User: What is the target, and where does the binder sit?

Target: MNDKYKPTDFNKRAVFGAFEIIEDDIGNQKQGDFKGEFTRHYKTTKRTFEQEYSVQATKYEDTTTIVVRHGKPISDQWIVKLADGNFYEIVTISPDDSNNVITYDFVTIKRKKD

Starting binder: MTPKEKVILIAYKIADEYIEKAKNMSKEEKDDALEIAVFALAFLAEDYIKKYGYDEEVVKVIKEMMEKVDANQ

Computed backbone of the complex, before any changes:
């Protein structure tokens, strides 16, 4: 823990939530506004070239992993808005099962297409 | 006051100040303040451990305060 993360590593906001669904008179569904459920401060992780190559043509291609503190459960059905203003879909959530004072969730995300 | 006694008092203060302030915060403000408080507690423990070594009571109190803050959403 002491040599892995610093306080300044977690200086960006990730908002977890969902888009509202708007239904017209004939049952068509459209995406409404993003409604945030909660915020976590995060850092981004990076893959090595070898790791990135190993995920090609899988569901993990073009994904990134953010680190947030462990807390109340995160739904893998939620959308994440990052500090760049973009929206991301959650691919998987991997909890940190260590005995450290603070533990983390590793949230693998993929850019949501407009 | 010993360093151990001081860190324990600071941990209580961090948690109690968040809980009191959160009563008058919007959800967005409360979410941010909660994150700040939890990280402050975590790094308070890490600083103590780096300077003085692992101490079971310090870690226990800090984890209890983190849980107390987290429960107040």
């Amino acid at each position: 823990m002491n040599d892995k993360y610093k306080p300044t590593d977690f200086n960006k906001r990730a908002v977890f939530g969902a888009f509202e669904i708007i239904e017209d008179d004939i049952g068509n569904q459209k995406q409404g506004d993003f409604k945030g459920e909660f915020t976590r401060h995060y850092k981004t992780t990076k893959r090595t070239f070898e790791q990135e190559y190993s995920v090609q043509a899988t569901k993990y291609e073009d994904t990134t992993t953010i680190v947030v503190r462990h807390g109340k459960p995160i739904s893998d059905q939620w959308i994440v808005k990052l500090a760049d203003g973009n929206f991301y879909e959650i691919v998987t959530i991997s909890p940190d099962d260590s005995n450290n004072v603070i533990t983390y969730d590793f949230v693998t995300i993929k850019r949501k297409k407009d | 006051m010993t360093p151990k006694e001081k860190v324990i008092l600071i941990a209580y203060k961090i948690a109690d100040e968040y809980i009191e302030k959160a009563k008058n915060m919007s959800k967005e403000e409360k979410d941010d303040a909660l994150e700040i408080a939890v990280f402050a507690l975590a790094f308070l423990a890490e600083d103590y451990i780096k300077k003085y070594g692992y101490d079971e009571e310090v870690v226990k109190v800090i984890k209890e305060m983190m849980e107390k803050v987290d429960a107040n959403q």

Expert: The target is prophage pi1 protein 39 from Leuconostoc. Its site combines a polar, largely basic strand surface (R13, E37 to H41, R69) with nonpolar P7, F10, V101 and I102. The 73-residue minibinder meets it mainly through helices 2 and 3. Every structure and outcome here is a prediction, with no binding measurements behind it.

User: What does K27N/M66L do to the binder?

Expert: K27N/M66L is predicted to be deleterious, so the starting design remains the incumbent, the best so far. K27 in helix 2 hydrogen-bonds to the backbone of target E37, while M66 in helix 3 grazes target V101. The mutant cannot be placed reliably. Asparagine may be too short to reach E37, but either mutation could be responsible.

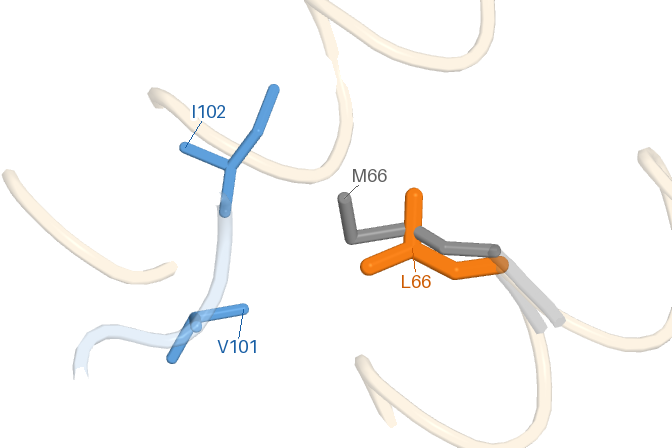
M66L near target V101 and I102, with the old side chain gray, the new one orange and target residues blue. Only one of the repeated predictions is pictured each time, with dashes for its possible hydrogen bonds; a bond that most other predictions lack is treated as absent in the text.

User: And L34D/E46S?

Expert: This pair is also predicted to be deleterious. In helix 2, L34 brushes target R69 and E46 rests against target M1. The mutant's position on the target is uncertain, leaving the cause unresolved.

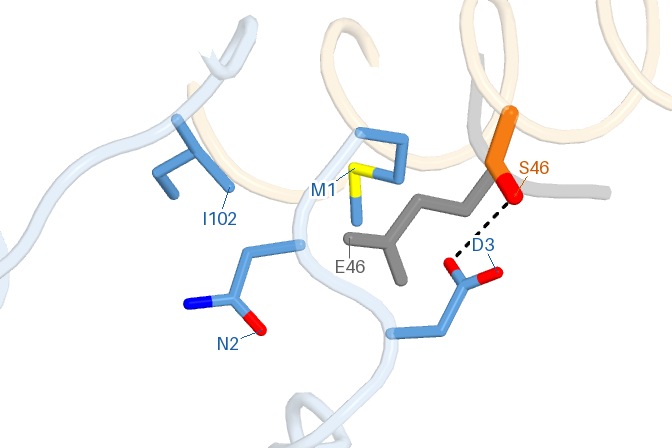
E46S with target M1, N2, D3 and I102.

User: What about F39I?

Expert: The prediction for F39I is deleterious. The helix 2 phenylalanine nestles against target F10, R69 and I102, and no dependable arrangement emerges with isoleucine. A smaller, branched side chain probably cannot span these residues as a flat ring does.

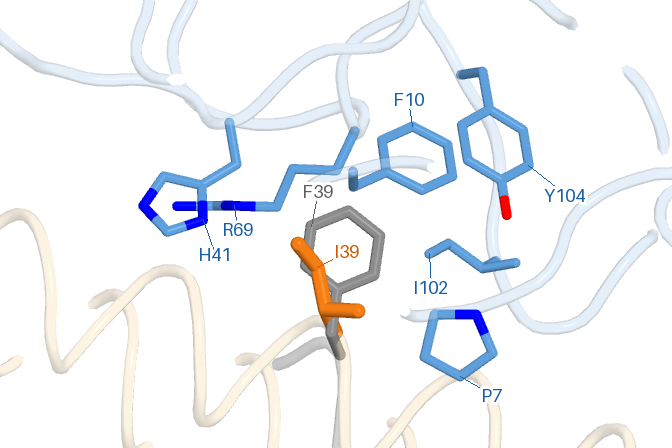
F39I among target P7, F10, R69 and I102.

User: How does D31N/L34R fare?

Expert: D31N/L34R is predicted to be neutral, and the incumbent stays. N31 lies against target T39 as the similarly shaped aspartate does, while R34 finds no lasting partner. Binder D32 stops packing against target R13, and binder Q73 against target K72, at no apparent net cost.

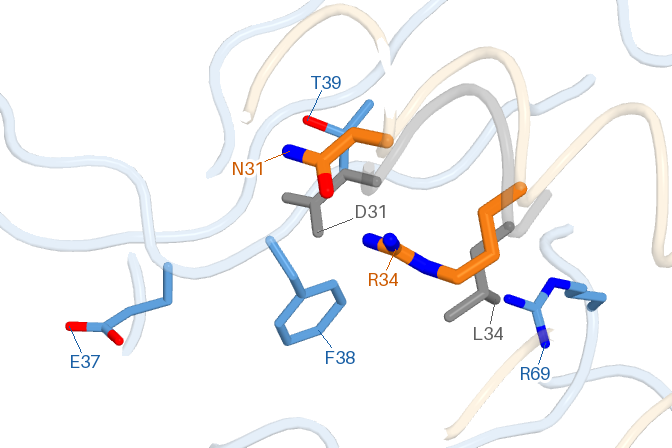
D31N/L34R beside target E37, F38, T39 and R69.

User: What happens with K27R/D32T?

Expert: K27R/D32T is predicted to be deleterious. In the incumbent, K27 bonds to the target backbone, and D32, also in helix 2, forms a salt bridge with target R13 and a hydrogen bond with target H41. The mutant has no trustworthy placement. Losing the acid is a plausible cause, though the bulkier arginine may contribute.

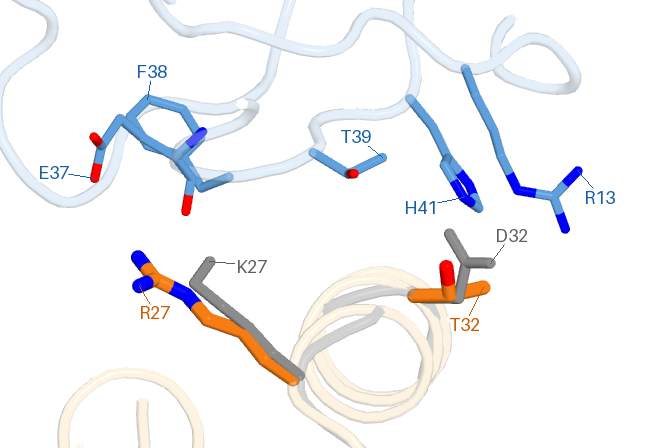
K27R/D32T laid onto the earlier design's pose, near target R13, E37 and H41.

User: And V38A/F43E?

Expert: V38A/F43E is predicted to be strongly beneficial and becomes the incumbent. On helix 2, A38 still touches target R69, and E43 keeps the phenylalanine's contact with target P7 but not K6. Binder F39 now reaches P7 too, and D70 in helix 3 gains a salt bridge to target R40 and a hydrogen bond from its own backbone to target K72. Binder D31, E35 and Q73 lose packing against target T39, R69 and K72, respectively.

Less bulk may let the helices settle more snugly, and an acid may suit this basic site, but neither mutation can be credited alone.

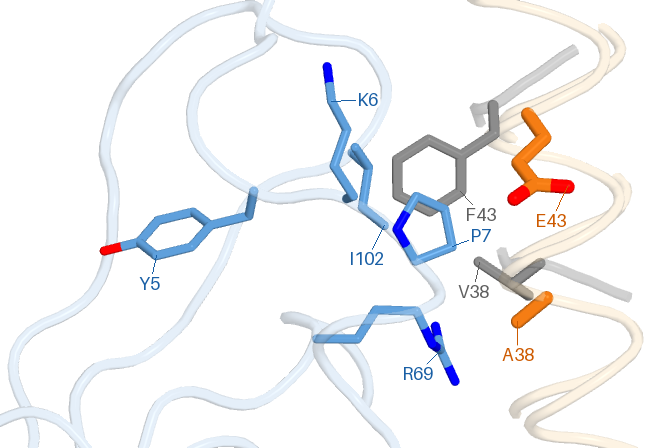
V38A/F43E with target K6, P7, R69 and I102.

User: What does D31F do on that background?

Expert: D31F is predicted to be strongly deleterious. D31 now only skims target E37, F38 and T39, yet the phenylalanine mutant cannot be positioned with confidence. A large ring may crowd the target strand.

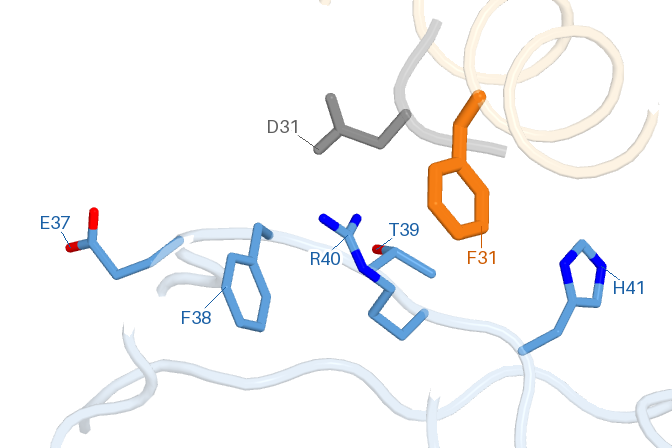
D31F alongside target E37 to H41.

User: What about I62E?

Expert: A strongly deleterious effect is predicted for I62E. I62 in helix 3 makes only glancing contact with target V101, and the mutant's binding mode is uncertain. A charge may be costly in these nonpolar surroundings, or may disturb the binder's own packing.

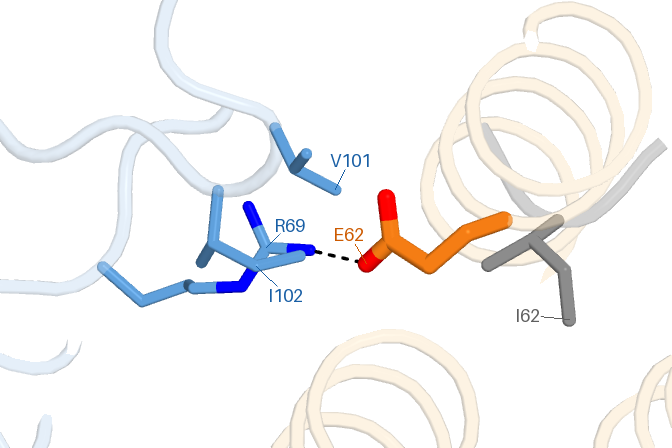
I62E near target R69, V101 and I102.

User: And E43I?

Expert: E43I is predicted to be deleterious. Isoleucine still meets target P7. Binder D31 regains target T39 and binder Q73 trades packing against target F38 for a hydrogen bond to R40, while binder D70 loses its bond to the backbone of target K72. Position 43 seems to prefer an acid to a hydrophobic group, which suggests that F43E contributes to the earlier gain.

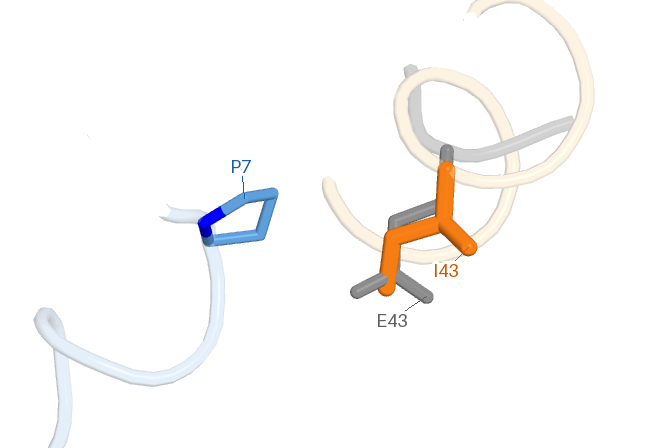
E43I next to target P7.

User: How does E35I fare?

Expert: The prediction for E35I is strongly deleterious. E35 in helix 2 forms salt bridges with target R40 and R69 and hydrogen-bonds to the backbone of target H41. An isoleucine side chain can do neither, which probably explains why no reliable complex emerges.

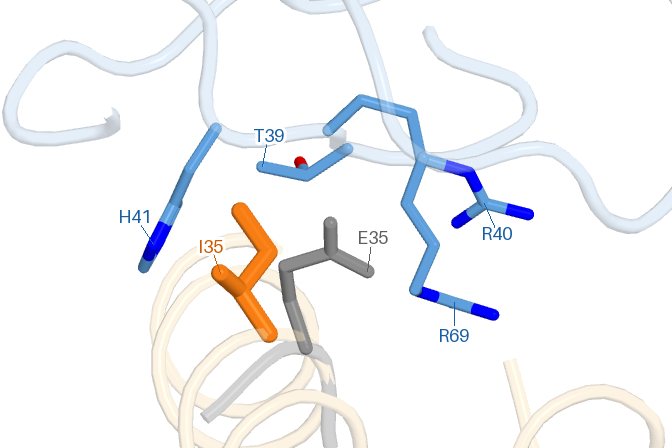
E35I overlaid on the earlier design's pose, with target T39, R40, H41 and R69.

User: What about D31Q/A42K?

Expert: D31Q/A42K is predicted to be strongly deleterious. A42 in helix 2 sits against target I102, whereas D31 is peripheral. The mutant lacks a convincing placement. A long, charged lysine may fit poorly against I102 and near target R69, but its effect cannot be separated from that of D31Q.

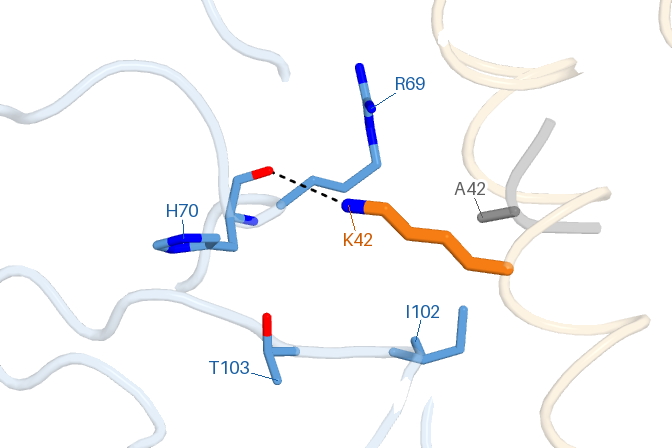
A42K among target R69, H70, I102 and T103.

User: And D31E/A71L?

Expert: This mutant is predicted to be deleterious. The longer E31 touches and hydrogen-bonds to target T39. In helix 3, A71 grazes target K72, and L71 has no persistent contact. Binder Q73 again swaps target F38 for R40, while binder K27 and D70 lose their bonds to the backbone of target E37 and K72. These losses may outweigh the gains.

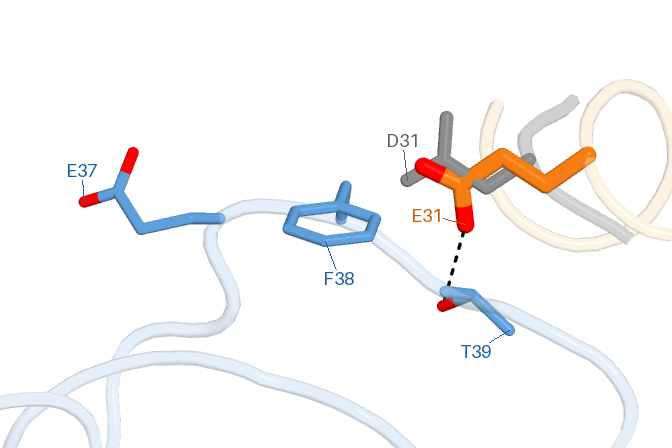
D31E beside target E37, F38 and T39.

User: What does M65E do?

Expert: M65E is predicted to be deleterious. Neither residue at this helix 3 position holds a contact with the target, so the effect seems indirect. Binder D31 gains packing and a hydrogen bond at target T39, and binder Q73 moves from target F38 to R40, but binder D70 loses its hydrogen bonds with target K72. Helix 3 may be shifting.

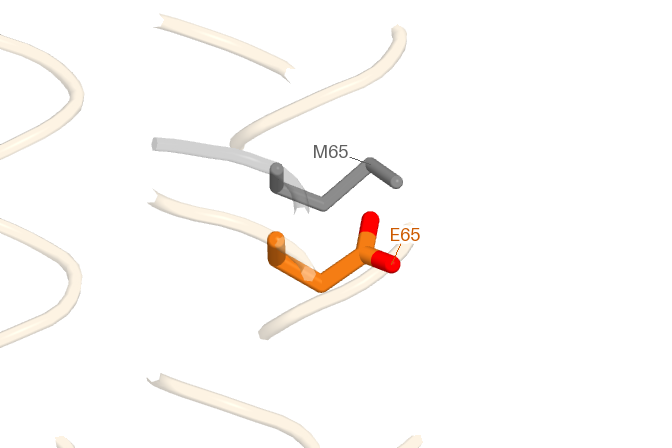
M65E, with no target residue close enough to be drawn.

User: What about D32V/E35A?

Expert: A strongly deleterious outcome is predicted for D32V/E35A. It removes the acids that pair with target R13, R40 and R69 and hydrogen-bond to H41, and the mutant cannot be placed with any certainty. This agrees with E35I, although the share due to D32V is unknown.

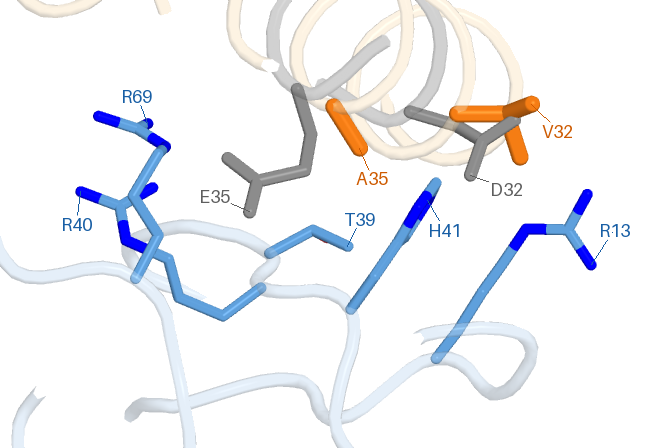
D32V/E35A laid onto the earlier design's pose, near target R13, R40, H41 and R69.

User: And D31T?

Expert: D31T is predicted to be deleterious. Threonine settles against target T39, and binder D32 against target H41, but the hydrogen bonds linking binder K27 to target E37 and binder D70 to target K72 disappear. As with the D31E mutant, closer contact here may come at the expense of bonds elsewhere.

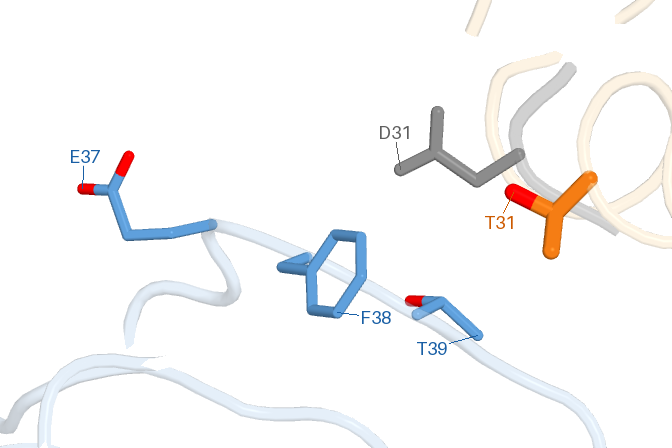
D31T with target E37, F38 and T39.

User: How does F39W fare?

Expert: F39W is predicted to be beneficial and joins V38A/F43E in the incumbent. Tryptophan touches the same target residues as phenylalanine: P7, F10, R69 and I102. Its broader ring probably fills the space between them more fully, consistent with the decline for the smaller isoleucine.

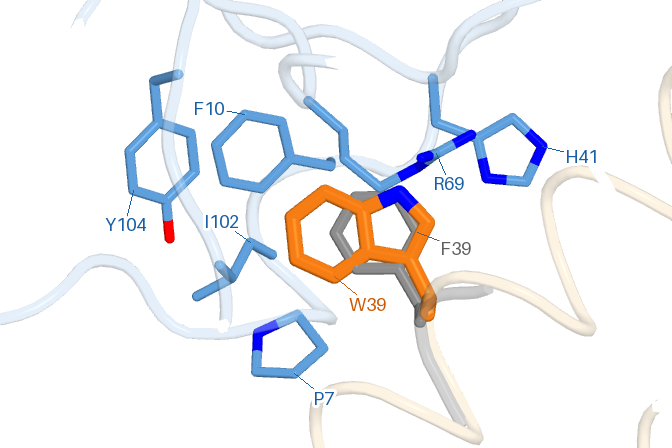
F39W among target P7, F10, R69 and I102.

User: What happens with D70H/Q73S?

Expert: D70H/Q73S is predicted to be strongly deleterious. In the incumbent, D70 forms salt bridges with target R40 and R69, Q73 in the terminal loop lies against target F38 and bonds to the T39 backbone, and both hydrogen-bond with target K72. The mutant's placement is unreliable. Histidine removes the negative charge and serine shortens the reach, and either could unravel this network.

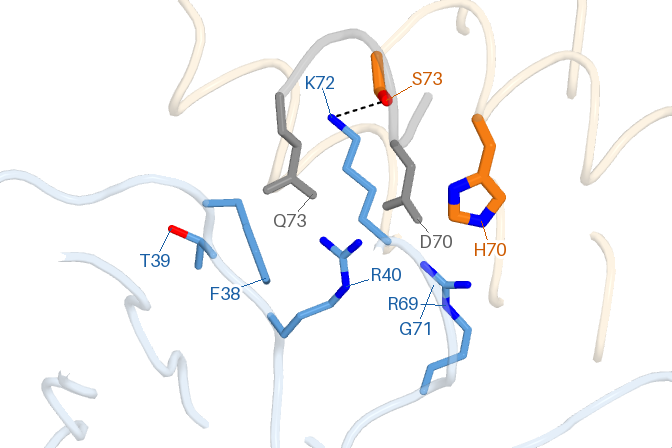
D70H/Q73S near target F38, T39, R40, R69 and K72.

User: Which design is best overall?

Expert: The best is V38A/F43E/F39W, a combination predicted to be strongly beneficial relative to the start, with a confidently modelled interface.

Final binder: MTPKEKVILIAYKIADEYIEKAKNMSKEEKDDALEIAAWALAELAEDYIKKYGYDEEVVKVIKEMMEKVDANQ

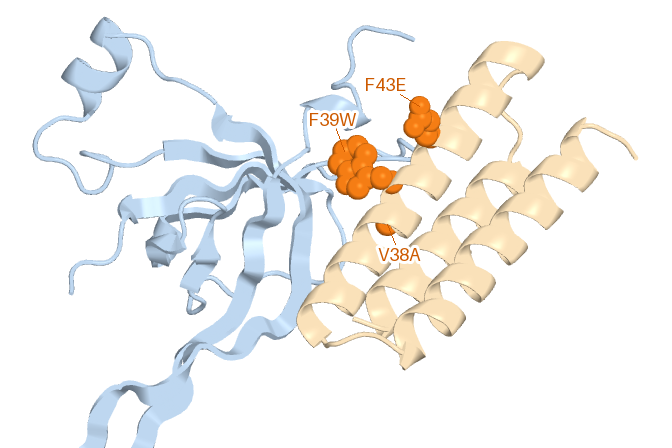
The whole final complex, with the target pale blue, the binder pale orange and the side chains changed by V38A/F39W/F43E as orange spheres.

User: What does this target want from a binder?

Expert: The predictions favor acids facing the target's arginines: binder E35 and D70 toward R40 and R69, and binder D32 toward R13. Of these, only E35 is tested alone. They also favor a large aromatic at binder position 39, against target P7, F10, R69 and I102, and glutamate at binder position 43, accompanied by alanine at 38.

In the final model, binder A42, A45 and V59 offer small nonpolar side chains to target I102 or V101. Longer polar ones, binder K27, K63 and Q73, reach the target backbone at E37, N99 and N100, and T39, respectively, though their individual importance is untested.

The predictions argue against removing the interface acids, shrinking the ring at 39, or putting glutamate at 62 or 65. Lysine at 42 is suspect too, on the evidence of a double mutant. Position 31 seems best left as aspartate or the similar asparagine, since extra contact there brings no predicted gain.